# Side-chain replacements in a minibinder against a DUF4314 domain-containing protein

The target is a bacterial DUF4314 domain-containing protein.

Target sequence: MSNKTSKFRPGDIVRVLNGVRDPDFQANIGGWSGKVEEVDLIEDGSWLYTIVWDQDTLSVAGDDYESECERNNLDFERIYLEEKDLELIIISGSDNNDSFLA

Starting binder: MSAVEIARLIKELLERMEMLIEAMRERGYPEERIRAAEERAERLKEAFRSGLFNYNNPEKIRRLAELKLRKERPPDPEAEYEEIAEALEDFL

All structures, and all judgments of whether a replacement strengthens, weakens or maintains binding, are computed rather than measured.

## Step 1: R to P at position 8, Y to V at position 55

This pair ranks far lower than the starting binder, which is the initial reference. Originally, R8 in binder helix 1 rests against target P23 and Y80 and hydrogen-bonds to the Y80 backbone, while binder loop residue Y55 meets target E43. The variant has no reliable placement. Proline may disrupt the helix, but neither replacement is isolated.

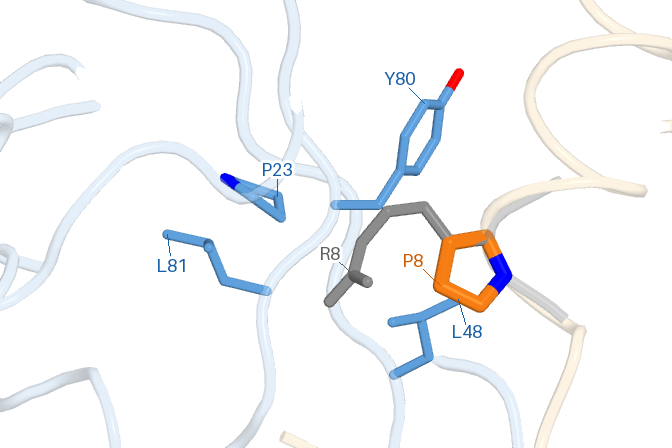
R to P at position 8, overlaid on the earlier pose near target P23 and Y80, with the old side chain gray, the new orange and target residues blue. Throughout, dashed lines are the polar contacts of just the one model drawn; some don't hold up in repeat predictions, and the text doesn't count them.

## Step 2: A to L at position 7

Leucine here is predicted to be very harmful. Binder A7 sits against target I42, and the variant cannot be placed confidently, suggesting too little room for a larger side chain.

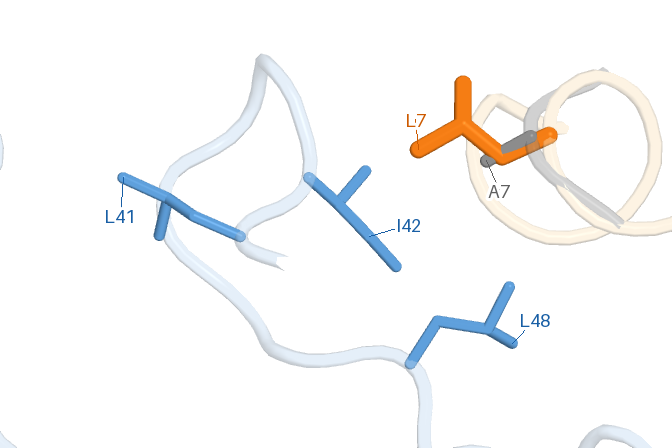
A to L at position 7, with target L41, I42 and L48.

## Step 3: R to W at position 8

The tryptophan variant ranks far lower. No dependable binding mode emerges; a rigid ring probably cannot imitate arginine's flexible reach to the backbone of target Y80.

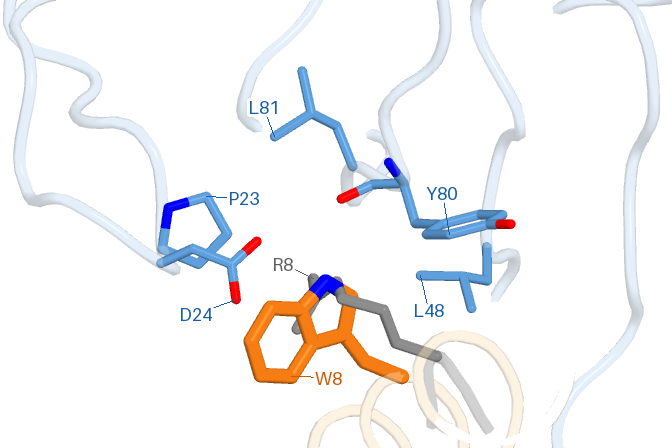
R to W at position 8, with target P23, D24 and Y80.

## Step 4: R to L at position 8, R to H at position 73

Together these are predicted to be strongly harmful. Leucine cannot supply the side-chain hydrogen bond of binder R8, and histidine replaces a loop arginine that bonds to target N73. The variant's placement is uncertain, and either change could be responsible.

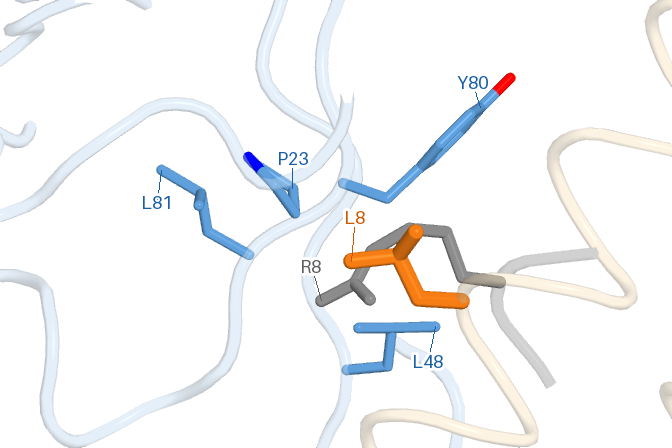
R to L at position 8, with target P23, L48 and Y80.

## Step 5: R to N at position 16

Asparagine ranks higher, and this variant becomes the reference. Binder R16, in helix 1, hydrogen-bonds to the backbone of target N73, whereas N16 only grazes that residue. These contacts do not explain the gain.

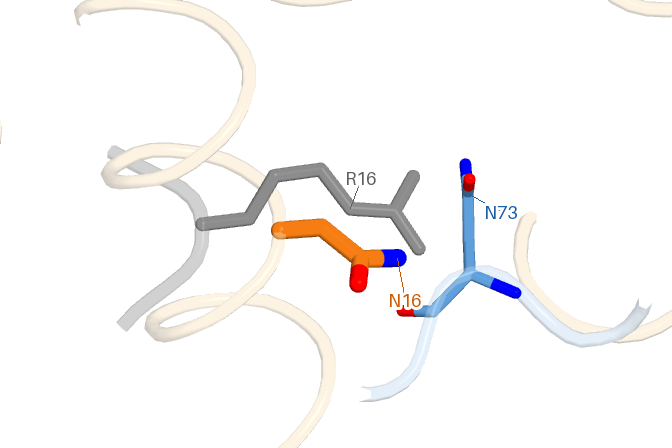
R to N at position 16, with target N73.

## Step 6: R to M at position 8, K to R at position 11

The combination ranks far below the reference. Binder K11 forms salt bridges with target E38 and D40 and, like binder R8, lies against target Y80. With both replaced, no trustworthy arrangement is found, and their effects cannot be separated.

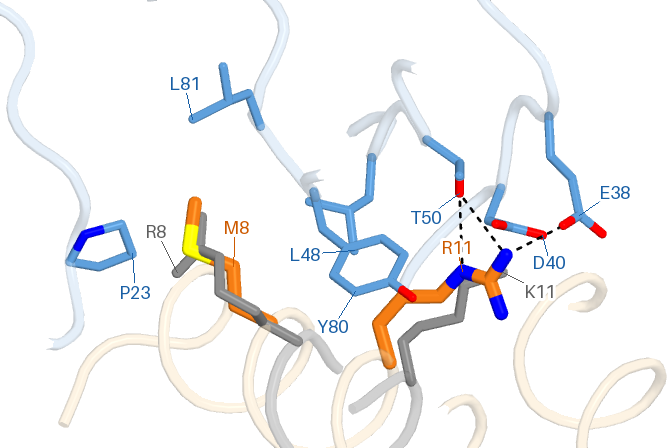
R to M at position 8 and K to R at position 11, with target P23, E38, D40 and Y80.

## Step 7: E to Q at position 12, R to K at position 49

These replacements are predicted to be helpful, and both enter the reference. Binder E12 puts a negative charge near target D24; neutral Q12 hydrogen-bonds to it instead and keeps contact with target L74 and Y80. In binder helix 2, R49 only brushes target D40, while K49 forms a salt bridge with target E38. Relieved repulsion, the new charge pair or both may account for the gain.

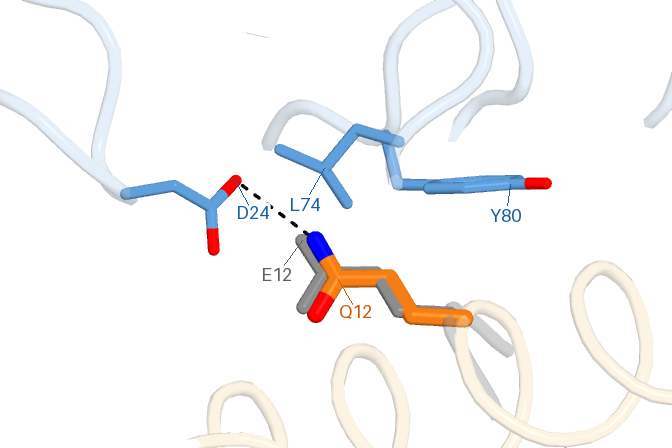
E to Q at position 12, with target D24, L74 and Y80.

## Step 8: A to V at position 7

Valine ranks lower. It reaches target L48 as well as I42, and binder E15 gains a salt bridge with target R78. However, binder A3 leaves target D44, and binder N16 loses the hydrogen bonds it makes to target N73 in the current reference. As with leucine, extra bulk may unseat the helix.

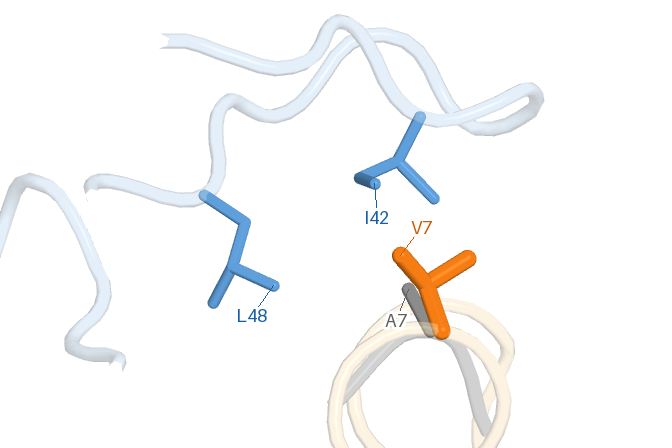
A to V at position 7, with target I42 and L48.

## Step 9: K to R at position 11, I to R at position 61

This pair is predicted to be harmful. Binder R11 retains the salt bridges to target E38 and D40 but lacks lysine's contact with target L48 and hydrogen bond to T50. Position 61, in binder helix 3, has no lasting target contact either way, though a charge there could disturb the fold. The cause remains unresolved.

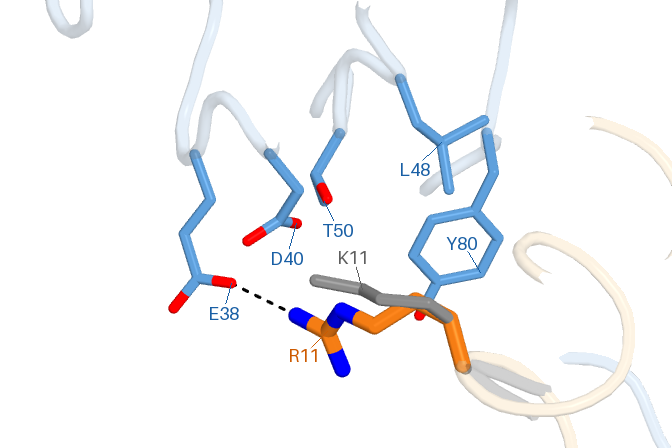
K to R at position 11, with target E38, D40, L48 and T50.

## Step 10: A to E at position 79

Glutamate is predicted to be harmless, ranking about level with the reference, and is not retained. Neither side chain at this site in binder helix 4 engages the target consistently.

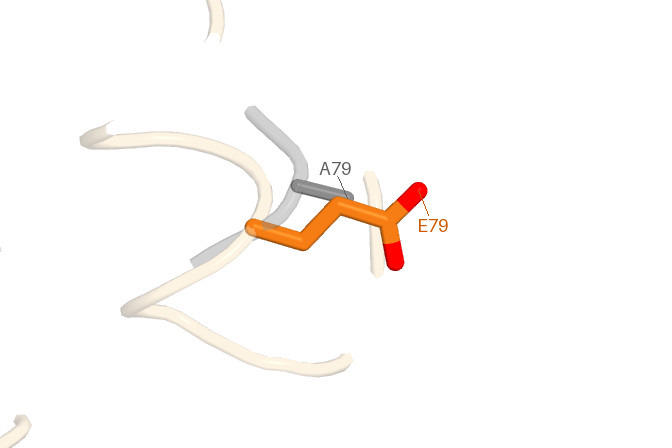
A to E at position 79, with no target residue near enough to draw.

## Step 11: F to Y at position 48, Y to H at position 55

The double variant ranks lower. Binder Y48 and H55 keep the contacts with target D40 and E43, respectively, and each adds a hydrogen bond to its partner. The contacts leave the decline unexplained, although new hydrogen bonds do not always repay the cost of displacing water.

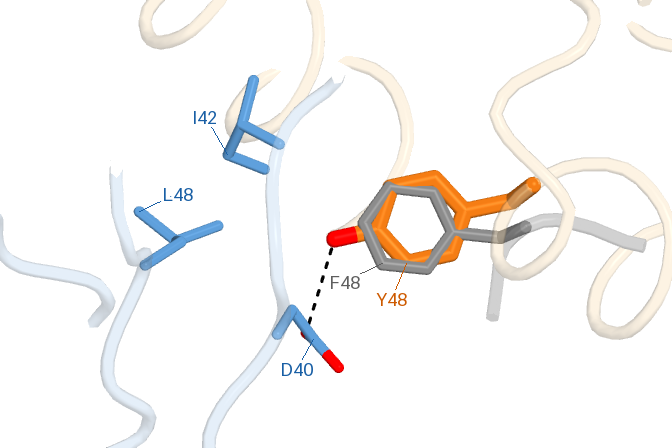
F to Y at position 48, with target D40, I42 and L48.

## Step 12: R to M at position 8, K to H at position 49

With these replacements the design ranks far lower. Binder M8 lies against target P23, L48 and Y80 but cannot make arginine's backbone hydrogen bond. Binder H49 trades the salt bridge with target E38 for a hydrogen bond to D40. Losing positive charge at both sites plausibly suits this acidic surface poorly.

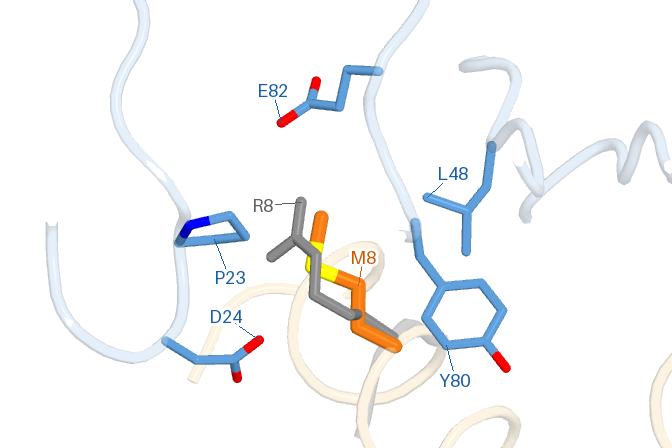
R to M at position 8, with target P23, L48 and Y80.

## Step 13: R to L at position 8, Q to I at position 12

The two are jointly predicted to be harmful. Binder L8 still meets target P23 and Y80, without the hydrogen bond. Binder I12 keeps target Y80 but loses L74 and the bond to D24. Nonpolar contact alone appears to be a poor substitute.

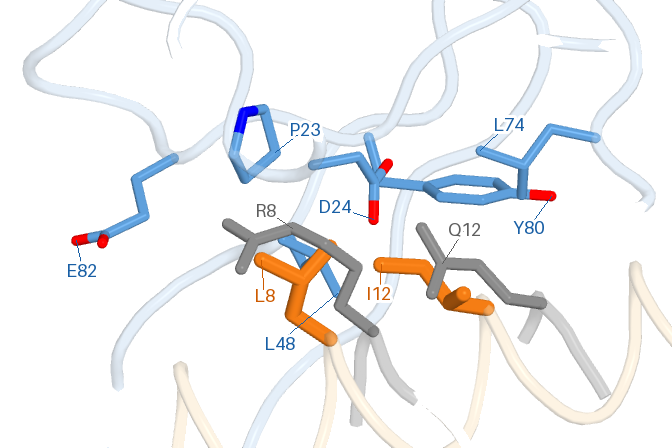
R to L at position 8 and Q to I at position 12, with target P23, D24, L74 and Y80.

## Step 14: N to A at position 16, F to H at position 48

This variant ranks lower than the reference. Binder A16 gives up asparagine's hydrogen bonds to target N73, and binder H48 scarcely reaches target D40, against which phenylalanine rests. Either loosened contact could contribute.

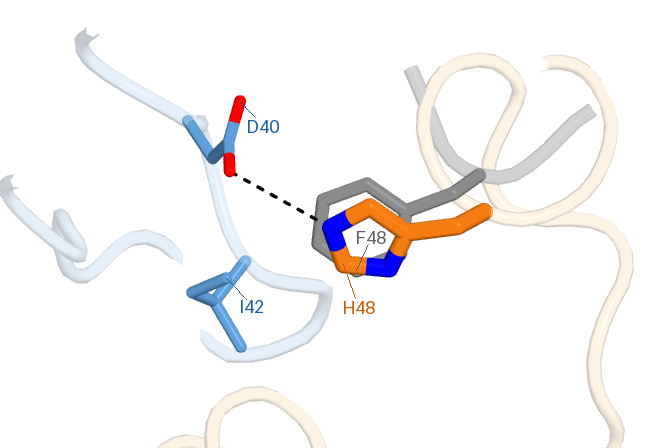
F to H at position 48, with target D40 and I42.

## Step 15: Q to M at position 12

Methionine is predicted to be harmful. It preserves contact with target L74 and Y80 but loses the hydrogen bond to D24. Elsewhere, binder R8 gains a salt bridge with target D24, and binder N16 loses a bond to target N73. This single replacement suggests that glutamine's polar tip matters.

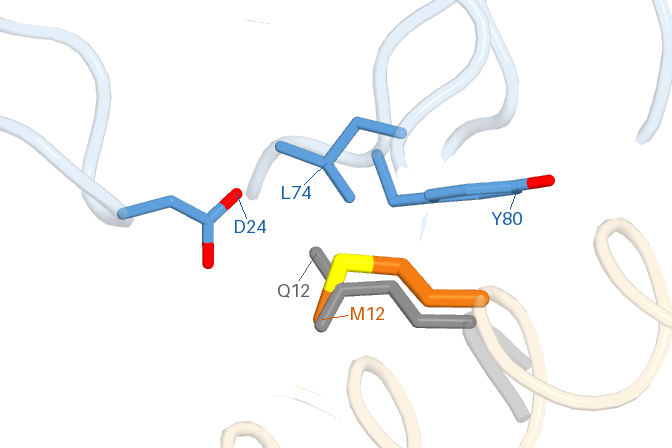
Q to M at position 12, with target D24, L74 and Y80.

## Step 16: R to N at position 8

Asparagine here ranks far lower. It makes only glancing contact with target P23, L48 and Y80, and the backbone hydrogen bond disappears. Polarity without arginine's length and charge seems insufficient.

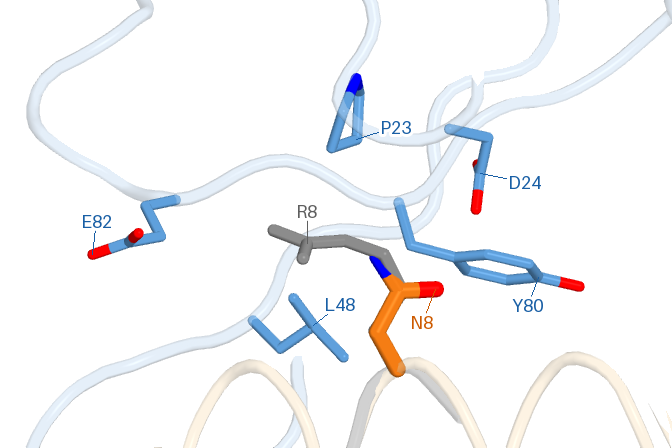
R to N at position 8, with target P23, L48 and Y80.

## Step 17: E to R at position 15, N to R at position 16

The pair ranks higher and is carried into the reference. Binder E15 hydrogen-bonds to target Y80 and the D75 backbone, but brings its negative charge close to that of D75. R15 forms a salt bridge with D75 instead, despite lying against positively charged target R78. Binder R16, the starting residue restored, rests on target N73 without asparagine's hydrogen bonds, and binder M19 gains contact with target D75. The charge reversal is a plausible cause, but it is not tested alone.

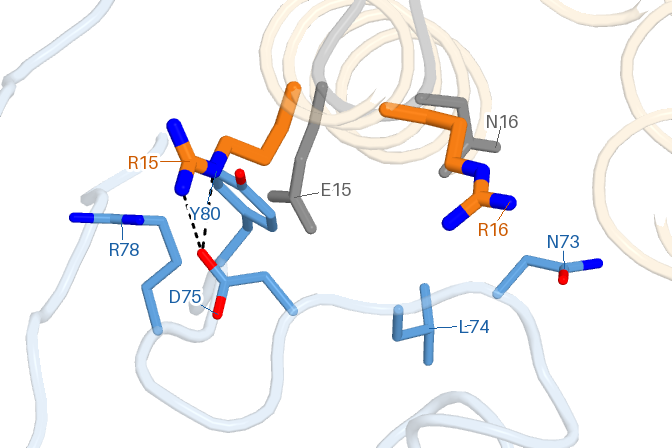
E to R at position 15 and N to R at position 16, with target N73, D75 and R78.

## Step 18: K to R at position 11, K to H at position 45

These replacements are predicted to be harmless, with about the same rank, so the reference stands. Binder R11 again keeps its salt bridges while losing target L48 and T50. In binder helix 2, H45 loses lysine's salt bridge with target E38, while K49 gains a hydrogen bond to the backbone of target V39, possibly compensating. Arginine at position 11 is therefore tolerated in this setting.

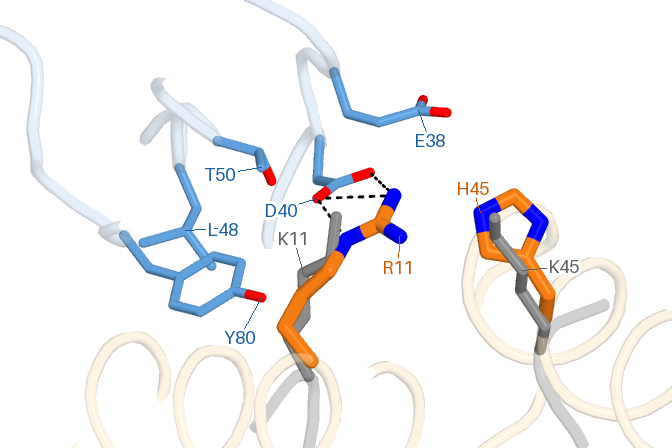
K to R at position 11 and K to H at position 45, with target E38, D40 and Y80.

## The resulting design

The best design comes from step 17. It ranks far higher than the start and has a confidently predicted interface. Its net replacements are E to Q at position 12, E to R at position 15 and R to K at position 49.

Final binder: MSAVEIARLIKQLLRRMEMLIEAMRERGYPEERIRAAEERAERLKEAFKSGLFNYNNPEKIRRLAELKLRKERPPDPEAEYEEIAEALEDFL

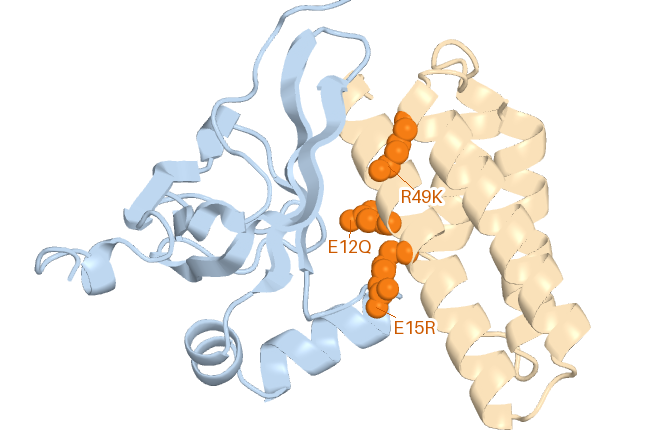
The final complex, with the target pale blue, the binder pale orange and side chains that differ from the start as orange spheres.

## What the predictions favor

Binder helix 1 carries most of the modelled interface. The predictions favor a small alanine at position 7 against target I42, and arginine at position 8 reaching the backbone of target Y80; every variant lacking that arginine ranks lower, usually far lower. Position 11 suits a positive side chain beside target E38 and D40, with lysine the safer choice. The preferred design also has a neutral hydrogen-bonding glutamine at position 12 near target D24 and arginine at position 15 near target D75. At position 16, facing target N73, both asparagine and arginine appear in improved designs.

Around this helix, the favored arrangement keeps binder F48 against target D40, binder K49 paired with target E38 and binder Y55 against target E43, although the evidence comes only from paired replacements. The predictions argue against extra bulk at position 7, replacing R8, nonpolar residues at position 12, and acidic side chains facing target D24 or D75.